Design review of a minibinder against a mannose-6-phosphate isomerase domain

The site on this bacterial mannose-6-phosphate isomerase type II C-terminal domain-containing protein posed a problem of mixed chemistry. Its β-strands exposed aliphatic side chains among tyrosines, histidines and acidic residues, so a binder had to cover nonpolar surface while accommodating the polar groups beside it. The starting design, a 78-residue minibinder, met the site with helices 1 and 4.

Target sequence: MLCPQVQRPWGSFQAMDSGERYQVKHITVKPGGRLSLQRHHHRAEHWIVVKGTARVTLEERSFLVSENQSTYIPIGALHRLENTGKIPLELIEVQSGSYLGEDDIERLDDVYARDNNG

Starting binder sequence: GLEFDDREVDRRSTDEYLALAARFALEHRRDARALRRALARFRRLMRNPGFAARLTGPERRAMRAVARLFERLIERAE

Predicted starting complex, target first:
């Protein structure tokens, strides 16, 4: 029933449910893990933190979203998810929009940042 | 977990209710009875006039997606 879990250097994710204009993912980020700074042109996201604390970059802002909180990522907004804590970060990501393909990811660290070895 | 009365609806943000529901769903993903009870309470929250009136479009969509997550997990647990 559920899609397989996808492994990444920073952790993993699993699609939990999908529809025409939405997708729900369970995302796990290792301590110290960081996803790319990115934006999407056709979808918005809602990040619901269920364990741990996320450091969220949203445009020029950087803030913490702790356990039992959530935040909204509008269509087109630059954003990044990081786990600066010592336990795994787990969140539910709700995607909504007209197009939810994986090719709707513009990664800015891949565009103007060199390999981040730190 | 997901117990509410009308006076307590204003004490938690929408974000807190979303997170509590999502965590419950994941923690009880193999317990269809617990999931059904929680989903019923989550749906009553969504229909509560005071709570429903404060939801933004994105928040409403997120709550619907969490309700669908419950439904999917119930199907898998049965």
């Amino acid at each position: 029933m559920l899609c397989p879990q996808v492994q990444r250097p920073w952790g993993s994710f699993q699609a939990m449910d999908s529809g025409e204009r939405y997708q729900v993912k369970h995302i796990t980020v290792k301590p110290g893990g960081r996803l790319s700074l990115q934006r999407h042109h056709h979808r918005a996201e809602h990040w619901i933190v269920v364990k741990g604390t996320a450091r969220v970059t949203l445009e020029e802002r950087s803030f913490l979203v702790s356990e039992n909180q959530s935040t909204y990522i509008p269509i087109g907004a630059l954003h990044r998810l990081e786990n600066t804590g010592k336990i795994p970060l787990e969140l539910i990501e709700v995607q909504s929009g007209s197009y939810l393909g994986e090719d709707d990811i513009e990664r800015l660290d891949d565009v103007y940042a060199r390999d981040n070895n730190g | 977990g997901l117990e509410f009365d009308d006076r307590e609806v204003d004490r938690r943000s929408t974000d807190e209710y979303l997170a509590l529901a999502a965590r419950f769903a994941l923690e009880h993903r193999r317990d269809a009875r617990a999931l059904r009870r929680a989903l019923a309470r989550f749906r009553r929250l969504m229909r509560n006039p005071g709570f429903a009136a404060r939801l933004t479009g994105p928040e409403r969509r997120a709550m619907r997606a969490v309700a669908r997550l419950f439904e999917r997990l119930i199907e898998r647990a049965e």

All structures and outcomes here were computed, not measured, and real binding may differ. Each variant was built on and compared with the baseline, the best design up to that point. Residues belong to the binder unless marked as the target's.

The first substitution, R23F, replaced a helix 1 arginine that lay against target V50, hydrogen-bonded to its backbone and formed a salt bridge with target E67. The variant came out far behind in the prediction. Phenylalanine kept the packing but could make neither polar interaction, which suggested that covering the valine was only part of the arginine's contribution.

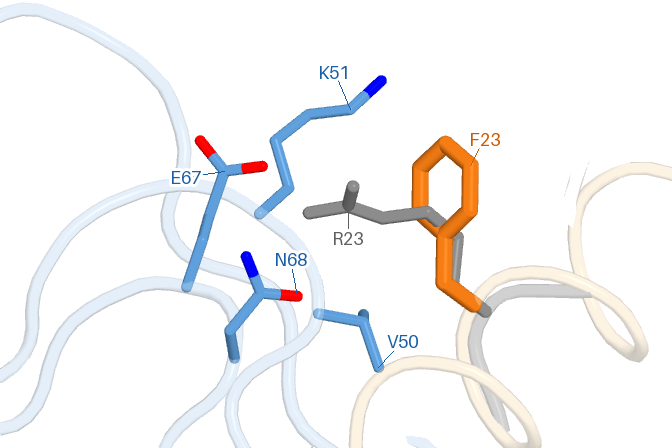
R23F near target V50, E67 and N68, with the old side chain in gray, the new one in orange and target residues in blue. Dashes in these pictures mark polar contacts in a single prediction; the text goes by what most predictions agree on, which may be fewer bonds.

R61F changed a helix 4 arginine that only grazed target Y72 and S96. The predicted effect was positive, and this became the baseline. The ring settled against target Y22, V94 and S96, while R76 gained a hydrogen bond to the backbone of target M16. A flat hydrophobic side chain probably suited this tyrosine and valine surface better than a flexible, charged one.

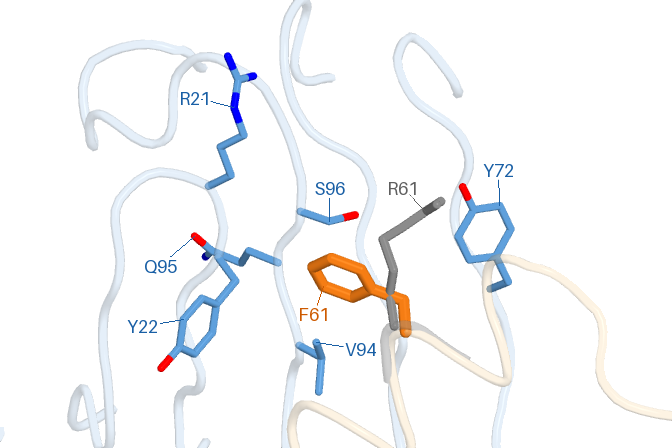
R61F with target Y22, Y72, V94 and S96.

R29L altered a loop residue with no stable target contact, and L69F a helix 4 leucine resting on target M16. By the model, the pair was much less likely to bind. L29 brushed target M16 and F69 added target V24, but F61 and A65 both lost target V94, and R76 lost target L2. The larger ring may have displaced helix 4, although the two substitutions were not separated.

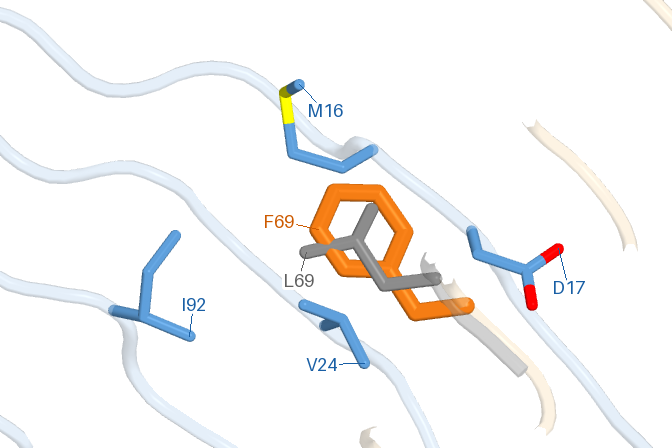
L69F with target M16, D17, V24 and I92.

V9I added one carbon to a loop valine that had no lasting contact with the target. The prediction was essentially unchanged, and the baseline stood. Isoleucine found no partner either, and the salt bridge from R72 to target D17 disappeared without evident cost.

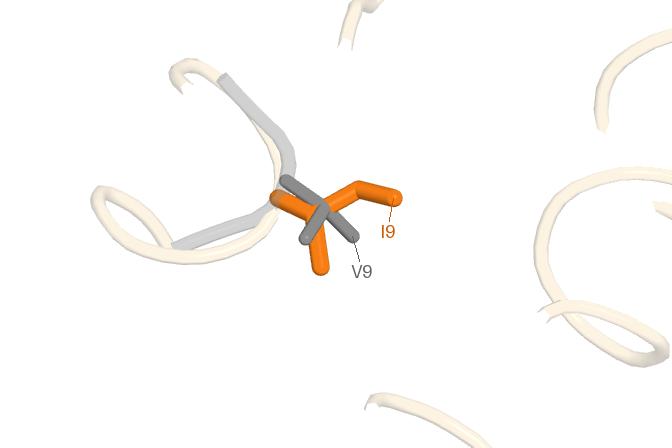
V9I, with no target residue near enough to draw.

R23L was then combined with L69F. In this baseline R23 touched target V50, paired with target E67 and hydrogen-bonded to target N68, while L69 lay on target M16. The variant was expected to be a much weaker binder. Both new residues kept the nonpolar contacts, but the polar links at position 23 vanished. That loss was a plausible cause, as with R23F, though F69 could have shared the blame.

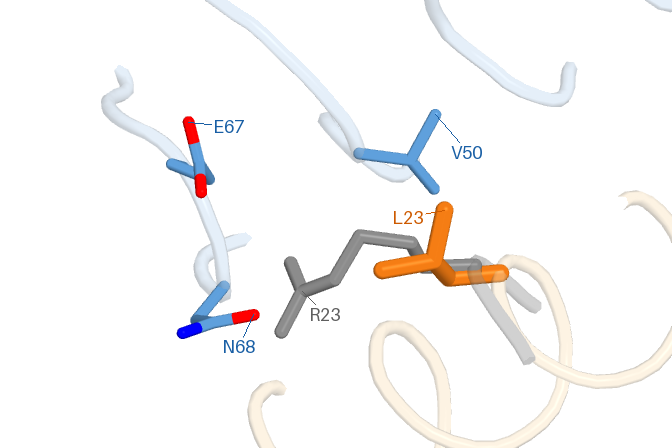
R23L with target V50, E67 and N68.

E16I and L26K both fell in helix 1, where E16 skimmed target N68 and L26 sat against target H26 and I92. The predicted effect was strongly negative. The model could not place the binder reliably, leaving no new contacts to interpret. Putting a charge on a partly hydrophobic patch was a likely difficulty, but E16I could not be ruled out.

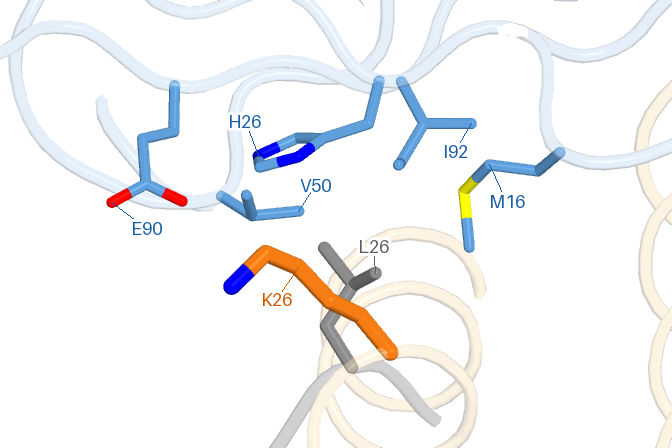
L26K with target M16, H26, E90 and I92.

E27R reversed the charge of a helix 1 glutamate with no steady partner, and A65V enlarged a helix 4 alanine touching target V94. This variant came out ahead in the prediction, and both substitutions were carried forward. R27 formed a salt bridge with target E90, and V65 reached target Y22 as well as V94. L26 traded target I92 for M16, and R76 left target L2. The new charge pair, the fuller packing or both could have accounted for the gain.

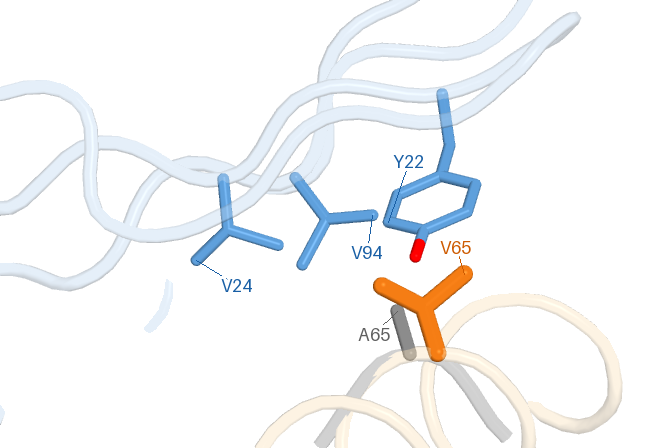
A65V with target Y22, V24 and V94.

L18Y and V65L enlarged one residue on each contacting helix, the leucine on target I48 and the valine on target Y22 and V94. The result was much less likely to bind, by the model. No dependable arrangement of the complex emerged. One or both side chains may have exceeded the room between the helices and the strands.

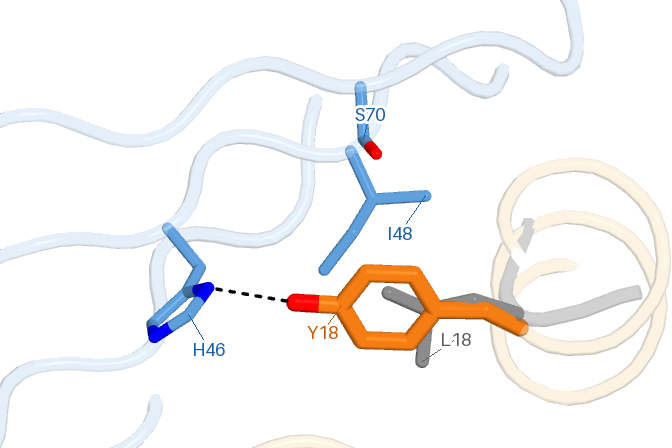
L18Y with target H46, I48 and S70.

E59Q removed the charge from a helix 4 glutamate in marginal contact with target H46. The predicted effect was negative. Glutamine touched the histidine just as lightly, so the contacts did not explain the result. The charge may have mattered at longer range or within the binder.

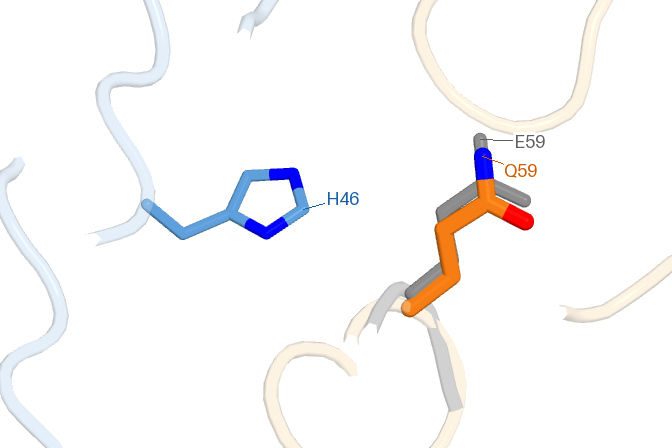
E59Q beside target H46.

A62T replaced a helix 4 alanine that rested on target H46. It came out about level in the prediction and was not kept. Threonine added a hydrogen bond to that histidine and packing against target V94, and R76 regained target L2. The cost of taking a hydroxyl out of water may have offset these additions.

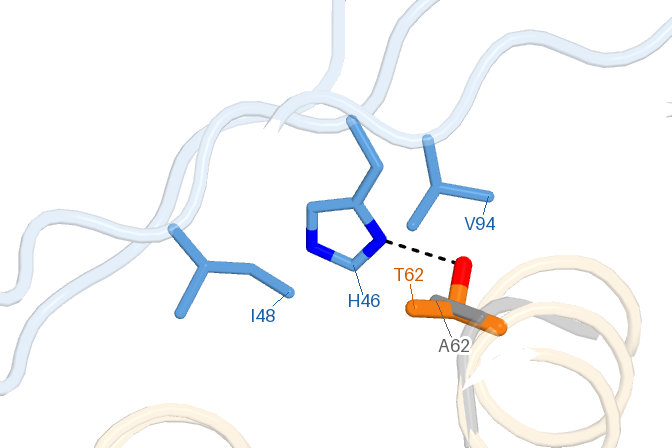
A62T with target H46, I48 and V94.

The same substitution at the alanine facing target H46, A62T, was next paired with R7E, a charge reversal at a loop position without stable target contact. Again the prediction hardly moved, and neither was retained. T62 repeated its interactions and E7 made none, suggesting little sensitivity to the charge at position 7.

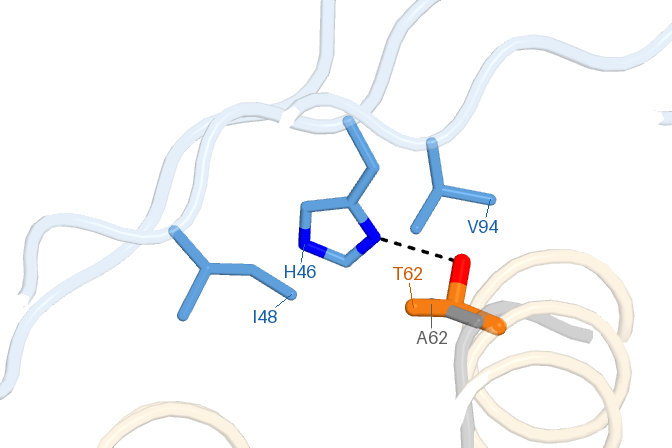
A62T, from the variant containing R7E, with target H46, I48 and V94.

E3R, in a loop, and F24L, in helix 1, changed two residues that had no consistent contact with the target. The variant was expected to be a weaker binder. Neither replacement engaged the target, but R27 lost its salt bridge to target E90 and L26 returned to target I92. The effect was presumably indirect, perhaps through the seating of helix 1.

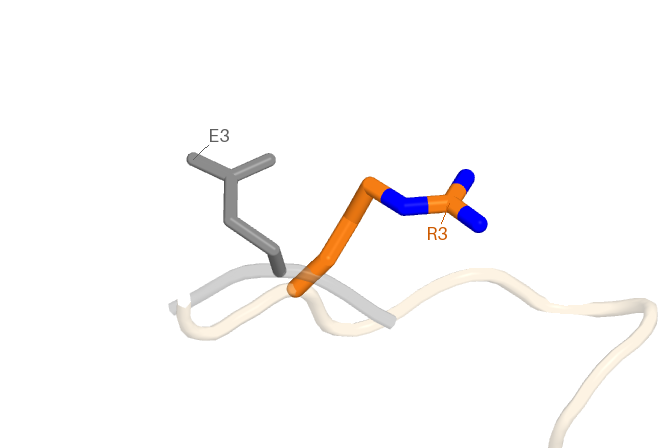
E3R, with no target residue close enough to show.

A22L enlarged a helix 1 alanine lying on target I92, while P58A removed a helix 4 proline lying on target Y72. The pair fell far behind in the prediction. L22 reached target I48 and I92, but L18 lost target I48, A58 had no partner, and R27 parted from target E90. Gains elsewhere, including a salt bridge from R68 to target D17, did not compensate. Leucine may have crowded out L18, or the proline's contact with the aromatic ring may have been important.

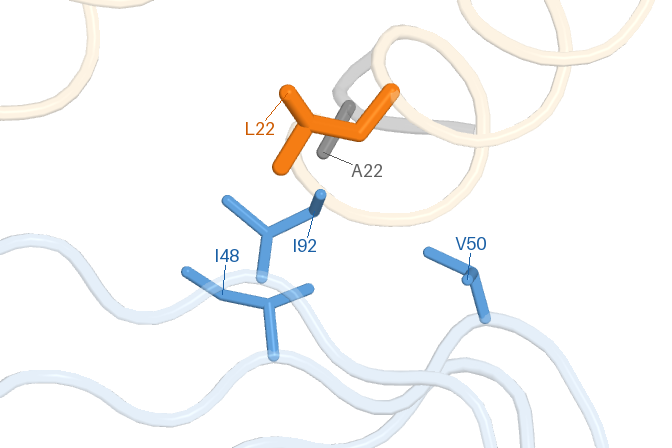
A22L with target I48, V50 and I92.

E3R was then made alone, at the loop glutamate that lacked a target partner. The predicted effect was strongly negative. Arginine made no stable contact, and the only change was that L26 regained target I92, which did not explain the drop. E3R could therefore do harm in the model without F24L.

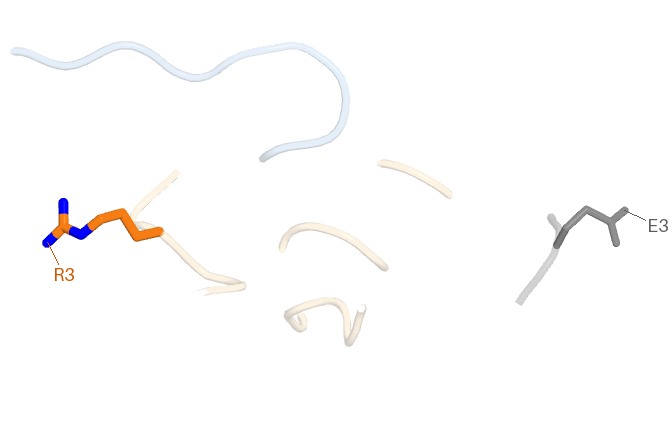
E3R, with the old binder overlaid on the new pose and no target residue near enough to draw.

D15S and R27H changed polar residues in helix 1. D15 touched target Q69 and hydrogen-bonded to target S70, and R27 paired with target E90. By the model, the variant was much less likely to bind. Serine bonded to both the side chain and backbone of target S70, and A19, L20 and L26 gained packing, but H27 had no steady partner. A shorter, mostly neutral histidine was probably a poor substitute for arginine, though losing the aspartate may also have counted.

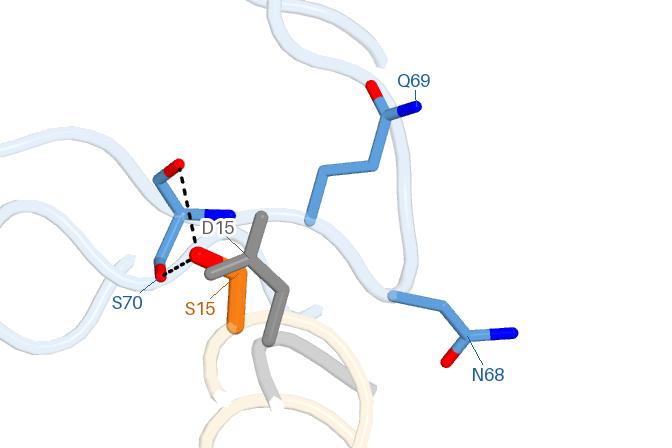
D15S with target N68, Q69 and S70.

L69Q and R72L exchanged polar and nonpolar character along helix 4, where L69 covered target M16 and R72 formed a salt bridge with target D17. The variant was expected to be a far weaker binder. Its placement on the target was too uncertain to yield contacts. An amide facing methionine and a hydrocarbon facing aspartate were both plausible mismatches.

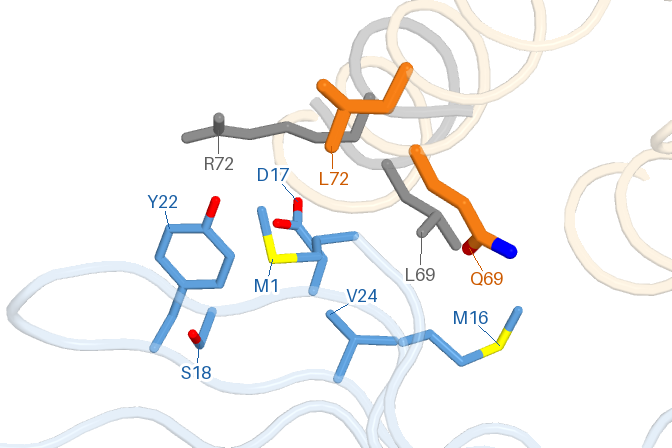
R72L and L69Q with target M16, D17, Y22 and V24.

A62T, at the alanine on target H46, was combined with A67I, at a helix 4 alanine with no regular target contact. The variant came out ahead in the prediction and became the baseline. T62 again bonded to target H46 and touched target V94, while I67 remained without a target partner. D15 gained a hydrogen bond to the backbone of target S70, and R23 lost its salt bridge to target E67. Since A62T alone had been neutral, the gain appeared to need A67I, by itself or together with threonine. Better packing within the binder was one possible reason.

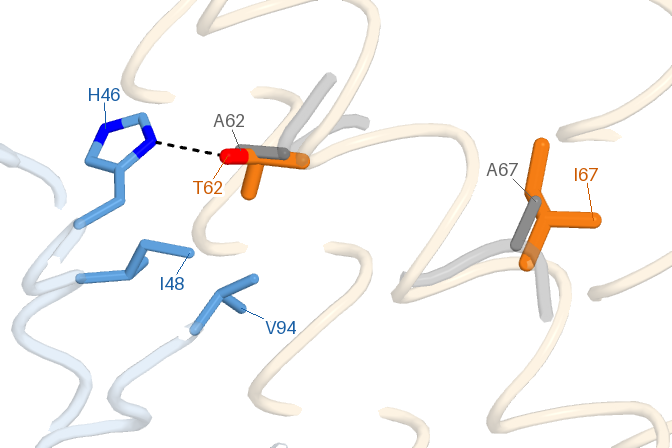
A62T and A67I with target H46, I48 and V94.

L18H replaced the helix 1 leucine lying against target I48. The predicted effect was negative, and leucine stayed. Histidine still touched that isoleucine, but T62 lost target V94. A polar ring probably fitted this aliphatic surface less well, a reading consistent with the variant containing L18Y.

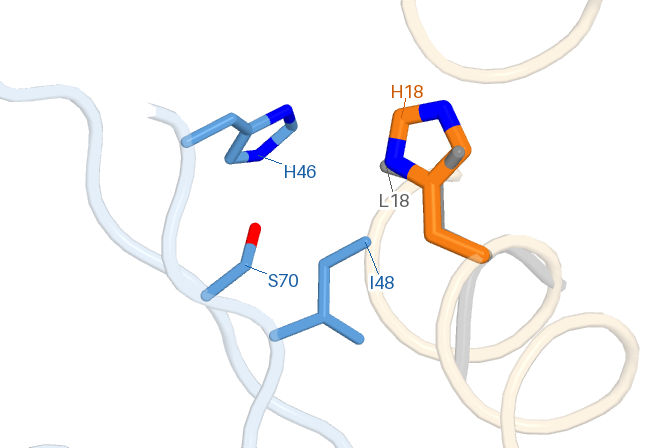
L18H with target H46, I48 and S70.

The best design overall carried E27R, R61F, A62T, A65V and A67I. It was expected to be a much stronger binder than the starting design, and its interface was modelled with confidence.

Final binder sequence: GLEFDDREVDRRSTDEYLALAARFALRHRRDARALRRALARFRRLMRNPGFAARLTGPERFTMRVVIRLFERLIERAE

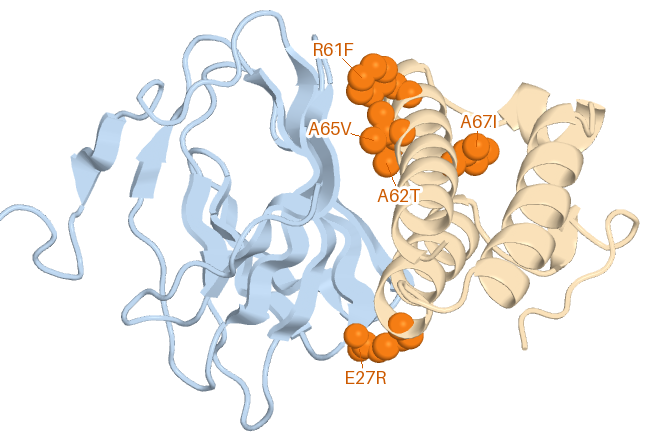
The whole final complex, with the target in pale blue, the binder in pale orange and side chains that differ from the start as orange spheres.

For this target, the predictions favored two helices presenting a closely fitted, mostly nonpolar face. On helix 1, that meant leucine at 18 against target I48, alanine at 22 against target I92, and leucine at 26 against target M16 and H26. On helix 4, it meant proline at 58 on target Y72, an aromatic ring at 61 by target Y22, a compact valine at 65 on target Y22 and V94, and leucine at 69 on target M16. Threonine at 62 supplied a hydrogen bond to target H46, but came out ahead only alongside isoleucine at 67. Around this face, the favored design placed aspartate at 15 by target S70, arginine at 23 to hydrogen-bond with target N68 and the V50 backbone, and arginines at 27 and 72 opposite target E90 and D17.

The clearest changes to avoid, each unfavorable alone in the predictions, were phenylalanine at 23, histidine at 18, glutamine at 59 and arginine at 3, the last two despite little or no target contact. Paired substitutions argued less directly against extra bulk at 18, 22, 65 or 69, charge at 26, polarity at 69, and removal of P58 or the arginines facing the target's acids. Added contacts did not rescue variants that gave up R27's salt bridge, so the predictions favored filling out the nonpolar face while keeping its polar border in place.